# Side-chain replacements in a helical minibinder

The binder covered a surface of strands and neighboring loops on the target, Gamma-butyrobetaine hydroxylase-like N-terminal domain-containing protein. This surface combined nonpolar side chains, accessible backbone groups and several charged residues.

Target sequence: MSEPMPTLTRLERRQVDLHLTYDDGSEFTVSYDDLRHACPCAKCAPSRNDDETSKSLRRQVEALPPTKPTVRTVGNYALTFDWEDAGCSSGIYRFERLWALANRQDPDGGKPYVHGAW

Starting binder, 67 residues: MSEDDKDYLSTLYQILVANGVDREAAREFIREIEKKYGGLSEEAKEEIHKEAKKMIKEAKKRRAENN

Predicted structure:
């Protein structure tokens, strides 16, 4: 029996991370580096399929200036983050993806398939 | 009200709408916060979050009833 994902009810943009509060009272942080590295857009996602390109993407992200993103909703299922010049702003982060990032879980679900699914 | 306070309210609006709160209702809530508070202390933010959770809960109930 799976537990339903709690509802994100509060988001604060901090200097280097997001602080997320859910309706069950749980609180988490997601660094901007982790958020940007996990961008689900078609340009960023392929970089995470391979360890070397994933490390290269992380280095690129870590070199970006600190910038608080503008947060916008997409329908009732996702958020986007506009980094202006400090990151890829094309990603649509479903609430399930944000929850995985908050819990330090693989946001792609498929990384184990790439690394060990053969 | 400070720029940090305005940023808090901007993300609050987006979270409300993302959870199904009507956009006009969310705007009205933000306007009432701006009238009520000169600045957003941590105590004010907790009061605001408590009310936001009520609004989100009601919006989810309404969506469930329409399905």
């Amino acid at each position: 029996m799976s537990e339903p994902m709690p509802t994100l009810t509060r988001l604060e943009r901090r200097q280097v991370d997001l602080h997320l509060t859910y309706d069950d009272g749980s609180e988490f942080t997601v660094s901007y580096d982790d958020l940007r590295h996990a961008c689900p857009c078609a340009k960023c996602a392929p970089s995470r399929n391979d360890d070397e390109t994933s490390k290269s993407l992380r280095r690129q992200v870590e070199a970006l200036p600190p910038t608080k993103p503008t947060v916008r909703t997409v329908g009732n299922y996702a958020l986007t983050f506009d980094w202006e010049d400090a990151g890829c702003s094309s990603g649509i982060y479903r609430f399930e993806r944000l929850w995985a990032l908050a819990n330090r879980q693989d946001p792609d679900g498929g990384k184990p398939y790439v690394h060990g699914a053969w | 009200m400070s720029e940090d306070d305005k940023d808090y309210l901007s993300t609050l609006y987006q979270i409300l709408v993302a959870n199904g709160v009507d956009r006009e209702a969310a705007r009205e809530f933000i306007r009432e916060i701006e009238k009520k508070y000169g600045g957003l202390s941590e105590e004010a933010k907790e009061e605001i979050h408590k009310e936001a959770k009520k609004m989100i809960k009601e919006a989810k109930k309404r969506r469930a009833e329409n399905n």

The binder's first helix lay against target residues 8–13, 71–73 and F95, while its third helix met the area around target T9 and R10. All structures were computed, and effects on binding were predicted by evaluating those models, not measured. Each mutant was made from the working design, the best one up to that point.

## 1. Position 19

The replacement was N to S at position 19, where asparagine hydrogen-bonded to the backbone of target L8. The mutant ranked far lower than the starting design and could not be placed reliably on the target. Serine was probably too short to reach that backbone.

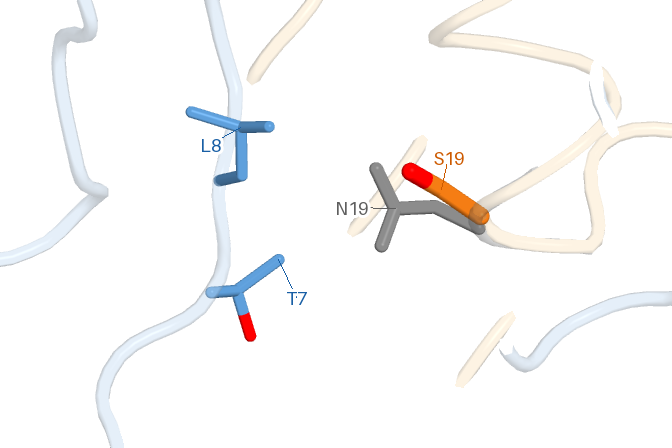
N to S at position 19, overlaid on the earlier pose, with the old side chain gray, the new one orange, and target T7 and L8 blue. Each close-up shows one of several predicted models, with close polar atoms joined by dashes; the text goes by what most predictions agree on, which may be fewer bonds.

## 2. Positions 14 and 45

This mutant combined Q to N at position 14 with K to R at position 45. Binder Q14 had touched target V71 and R72 and hydrogen-bonded to the T73 backbone, while K45 formed a salt bridge with target E12. The pair was predicted to impair binding severely, and no dependable arrangement emerged. Shortening the amide side chain may have broken the backbone bond, though neither replacement was tested alone.

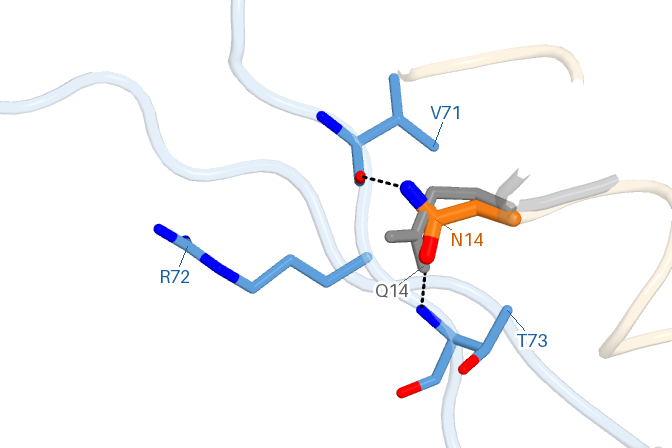
Q to N at position 14, near target V71, R72 and T73.

## 3. Position 18

A to F at position 18 enlarged a residue that rested against target F95. The mutant ranked much lower, with its placement uncertain. A space that suited a methyl group likely could not accommodate an aromatic ring.

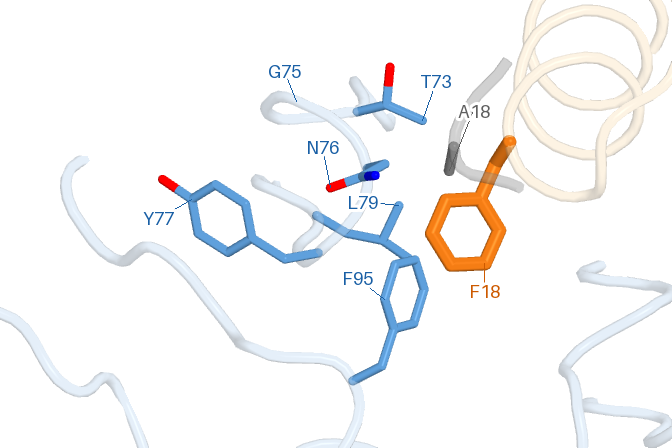
A to F at position 18, with target T73, Y77, L79 and F95.

## 4. Position 15

I to E at position 15 put a charge where isoleucine had nestled against target L8, T9 and L11. Predicted binding was greatly impaired. No convincing complex formed, plausibly because burying a carboxylate without a compensating partner is costly.

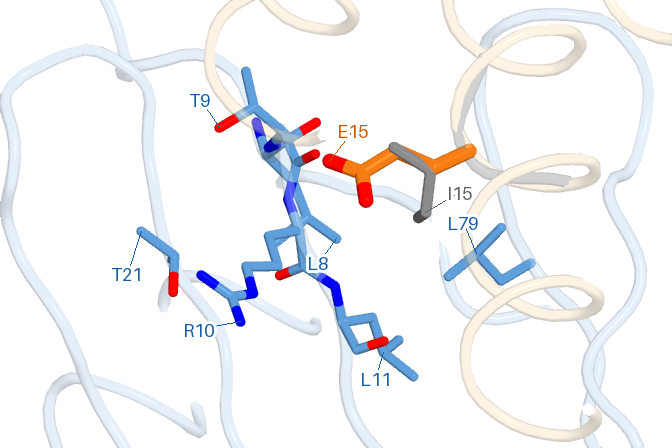
I to E at position 15, overlaid on the earlier pose beside target L8, T9 and L11.

## 5. Positions 14 and 19

Q to I at position 14 and N to I at position 19 removed the amides that bonded to the target backbone at T73 and L8. This mutant ranked far lower and lacked a reliable pose. Isoleucine's side chain cannot form hydrogen bonds, so either loss could have been responsible.

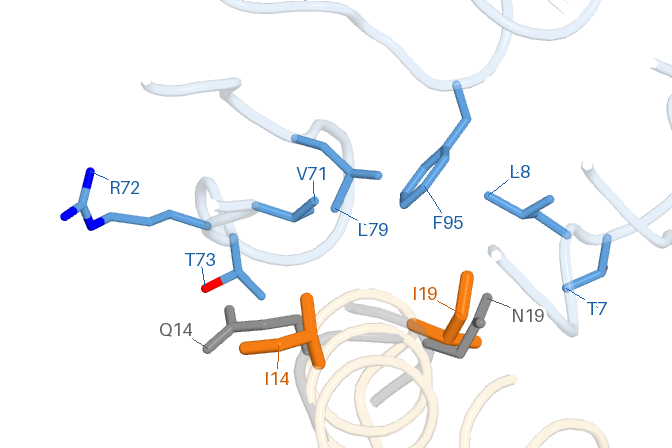
Q to I at position 14 and N to I at position 19, with target L8, V71 and T73.

## 6. Positions 45 and 56

In the third helix, K to E at position 45 reversed the charge facing target E12, and I to N at position 56 made a contact with target T9 polar. Together they were predicted to impair binding sharply, leaving the binder's location unresolved. Charge repulsion, lost packing or both may have contributed.

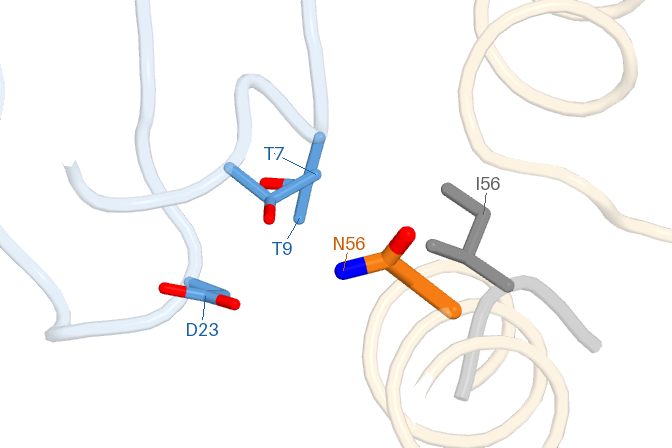
I to N at position 56, near target T7, T9 and D23.

## 7. Position 15

I to F at position 15 kept the side chain facing target L8, T9 and L11 nonpolar but made it bulkier. The mutant ranked far below the working design. The binder sat differently, and its F15 made no lasting target contact, suggesting that the ring did not fit the original site.

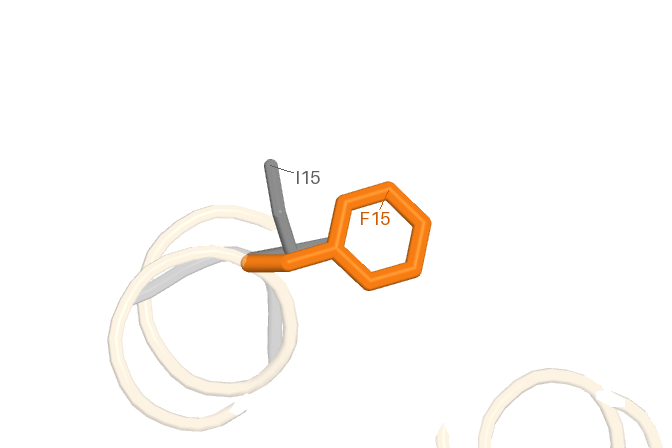
I to F at position 15, with the old binder overlaid on the new pose and no target residue near enough to draw.

## 8. Positions 15 and 19

I to V at position 15 trimmed the residue against target L8, T9 and L11, while N to Q at position 19 lengthened the one bonded to the L8 backbone. The mutant ranked higher and became the working design.

Binder V15 touched target T9, and Q19 kept the backbone bond while reaching target T7 and F95. Target T73 gained hydrogen bonds with binder Q14 and contact with A18, although the binder's K45 salt bridge disappeared. A smaller residue beside a longer one may have seated the helix better, but their contributions could not be separated.

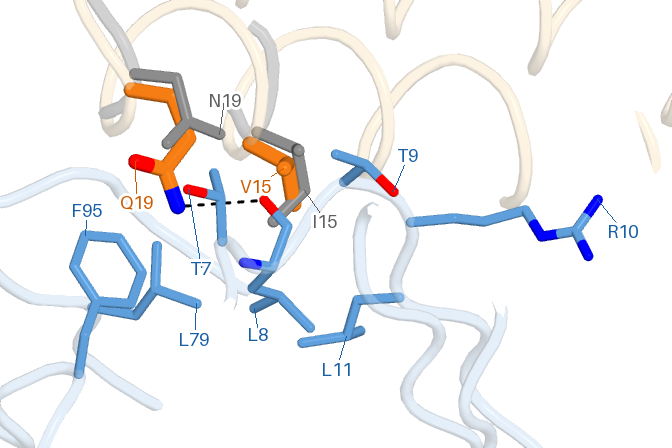
I to V at position 15 and N to Q at position 19, with target T7, L8, T9 and F95.

## 9. Positions 17 and 18

V to A at position 17 accompanied A to I at position 18. Both original residues touched target T73, and the alanine also met F95. The combination ranked much lower and gave no trustworthy pose. Crowding at position 18 seemed the likelier cause, given the phenylalanine result.

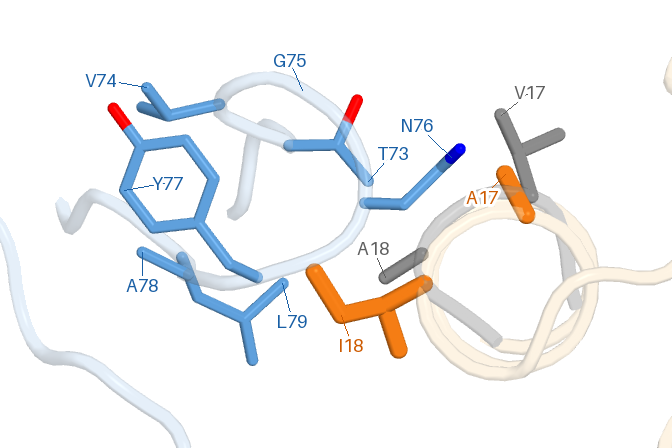
V to A at position 17 and A to I at position 18, beside target residues T73 through L79.

## 10. Position 11

T to S at position 11 removed a methyl group from a residue that contacted target L11, R13 and V71 and hydrogen-bonded to the L11 backbone. The replacement was predicted to improve binding and was kept. Serine still lay against target L11, and binder Y8 gained a hydrogen bond to target R10. Less bulk may have eased the fit, though the reduced local contacts did not themselves explain the gain.

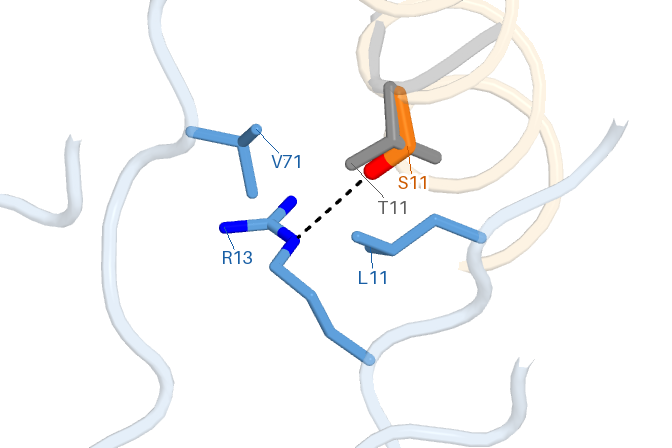
T to S at position 11, with target L11, R13 and V71.

## 11. Position 10

S to D at position 10 added a negative charge where serine had no consistent target contact. The ranking was essentially unchanged, so the working design kept serine. Aspartate formed salt bridges with target R13 and R72, and polar contacts appeared at binder D4, D7 and S11. The cost of stripping water from these groups may have offset their attraction.

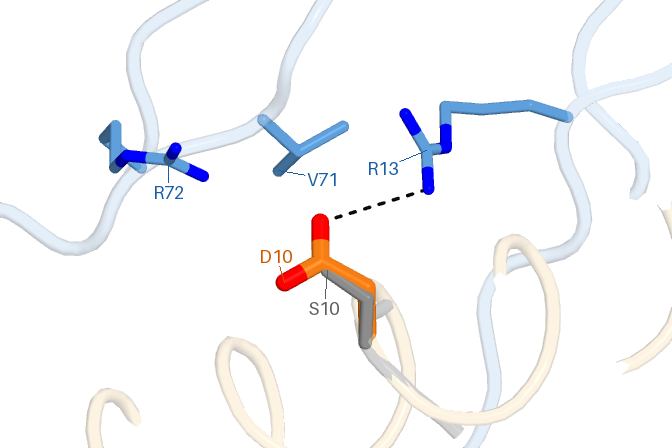
S to D at position 10, near target R13, V71 and R72.

## 12. Position 19

Q to S at position 19 shortened the residue that touched target T7 and F95 and bonded to the L8 backbone. Predicted binding was severely impaired, and the binder found no well-defined position. As in the first mutant, serine apparently lacked the necessary reach.

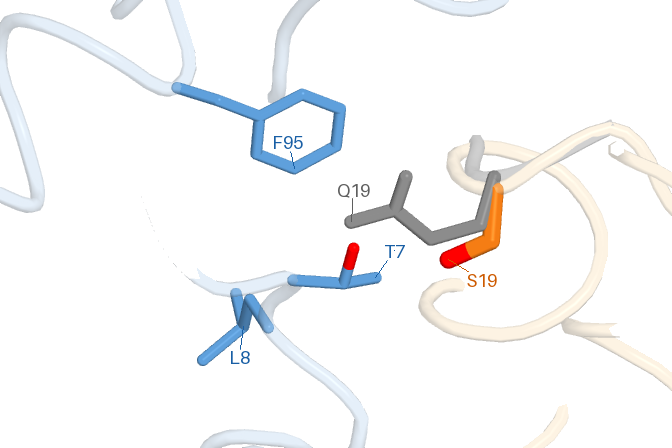
Q to S at position 19, overlaid on the earlier pose beside target T7, L8 and F95.

## 13. Position 12

L to Q at position 12 changed a residue that only grazed target T9. This mutant ranked higher and was carried forward. Glutamine hydrogen-bonded to the T9 backbone. Relative to the previous working design, binder D4 also gained a salt bridge with target K68, and D7 a backbone hydrogen bond to target R13. The amide probably turned a marginal contact into an anchor.

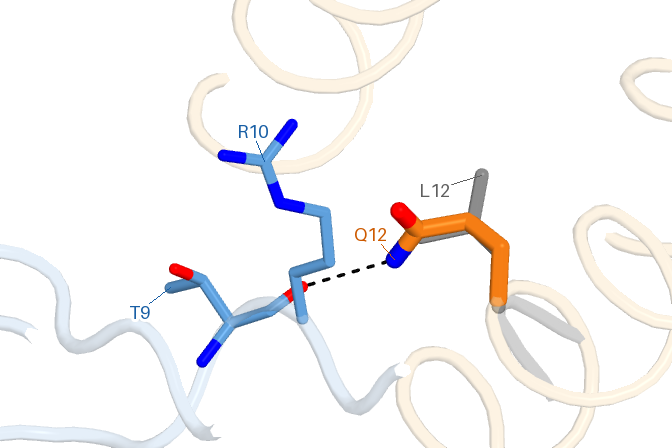
L to Q at position 12, with target T9 and R10.

## 14. Position 49

H to Q at position 49 replaced a third-helix ring that hydrogen-bonded to target T9 and lay against T9, R10 and T21. The mutant ranked far lower. Glutamine preserved the hydrogen bond but not the packing. Binder E46 also lost its salt bridge with target R10, and D4 and Y8 lost contacts. The ring's shape likely helped support the wider interface.

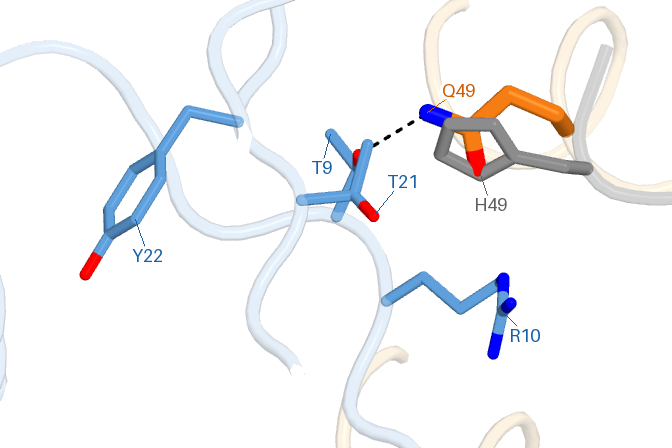
H to Q at position 49, near target T9, R10 and T21.

## 15. Positions 17 and 56

V to A at position 17 and I to V at position 56 shrank residues touching target T73 and T9, respectively. Predicted binding stayed about level, and neither replacement was kept. Binder A17 still met T73, whereas V56 only brushed target T7 and T9. Binder A18 gained a backbone-to-backbone hydrogen bond with target Y77 and contact with L79, perhaps balancing the looser packing.

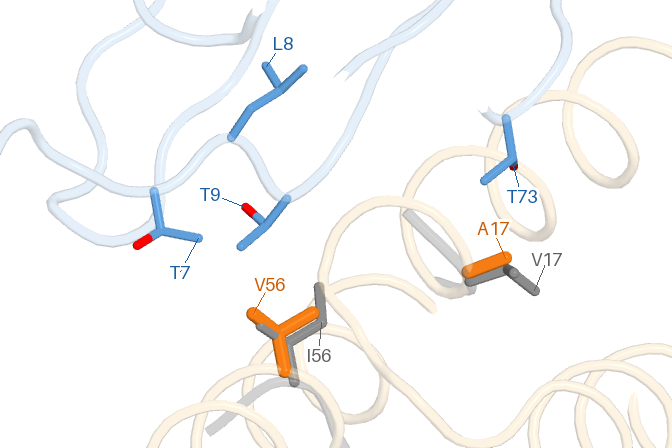
V to A at position 17 and I to V at position 56, with target T7, T9 and T73.

## 16. Position 14

Q to Y at position 14 exchanged a residue that lay against target V71 and R72 and hydrogen-bonded to both the backbone and side chain of T73. This was predicted to impair binding greatly. Tyrosine touched the same residues and bonded to R72, but the T73 hydrogen bonds vanished, along with polar contacts at binder D4, D7 and S11. Glutamine's length and amide seemed particularly suited to this strand.

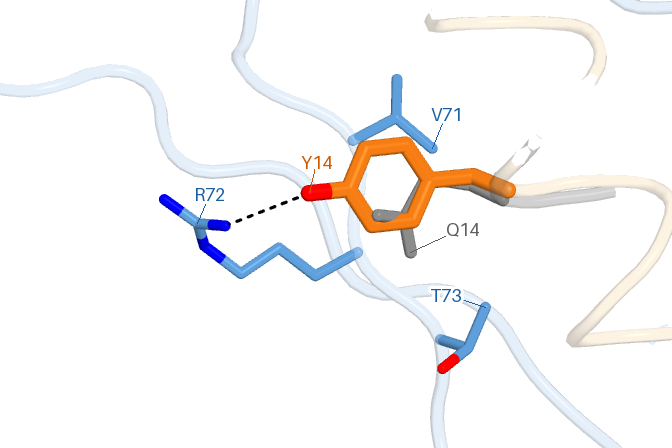
Q to Y at position 14, beside target V71, R72 and T73.

## 17. Position 53

K to Y at position 53 placed a ring where lysine had leaned on target T9. The mutant ranked lower and was set aside. Tyrosine contacted target D23 instead, and binder V15 picked up target L8. These contacts presumably did not make up for leaving T9.

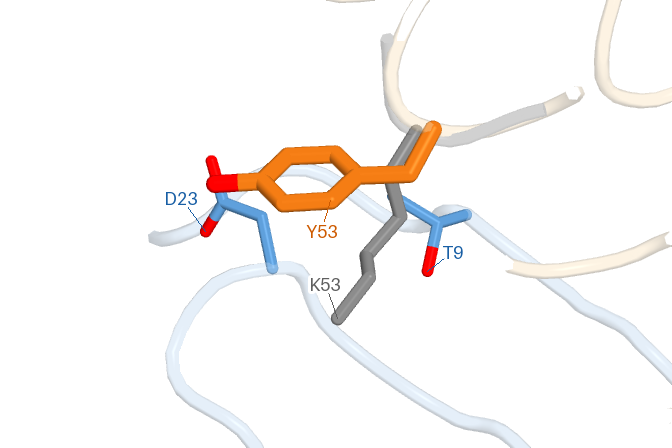
K to Y at position 53, with target T9 and D23.

## What the predictions favored

Mutant 13 was the best design overall, ranking far higher than the start with a confidently modelled interface. It carried T to S at position 11, L to Q at position 12, I to V at position 15 and N to Q at position 19.

Final sequence: MSEDDKDYLSSQYQVLVAQGVDREAAREFIREIEKKYGGLSEEAKEEIHKEAKKMIKEAKKRRAENN

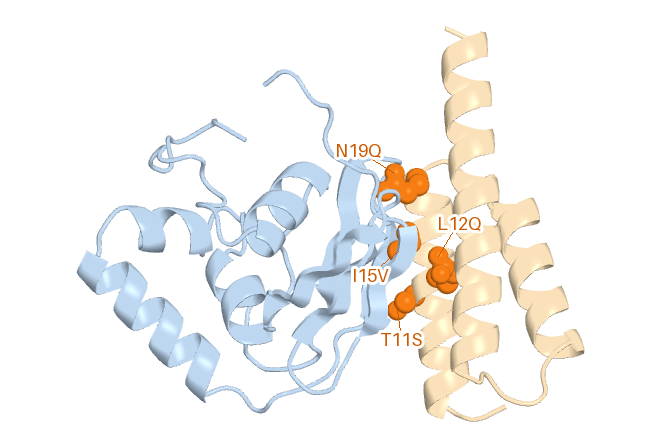
The final complex, with the target pale blue, the binder pale orange and side chains that differ from the start as orange spheres.

The predictions favored a first helix whose amides could reach the target's backbone: binder Q12 to T9, Q14 to T73 and Q19 to L8. Around these, they favored compact side chains, namely serine at 11, valine at 15 (tested only alongside Q19) and alanine at 18. On the third helix, they preferred histidine at 49 and lysine at 53, both against target T9.

The choices to avoid were bulk at 15 or 18, negative charge at 15, serine at 19, glutamine at 49 and tyrosine at 14 or 53. Salt bridges from binder D4 and E46 accompanied the final interface, but adding others at position 10 brought no predicted benefit. This surface appeared chiefly to reward a close fit and well-placed hydrogen bonds to its backbone.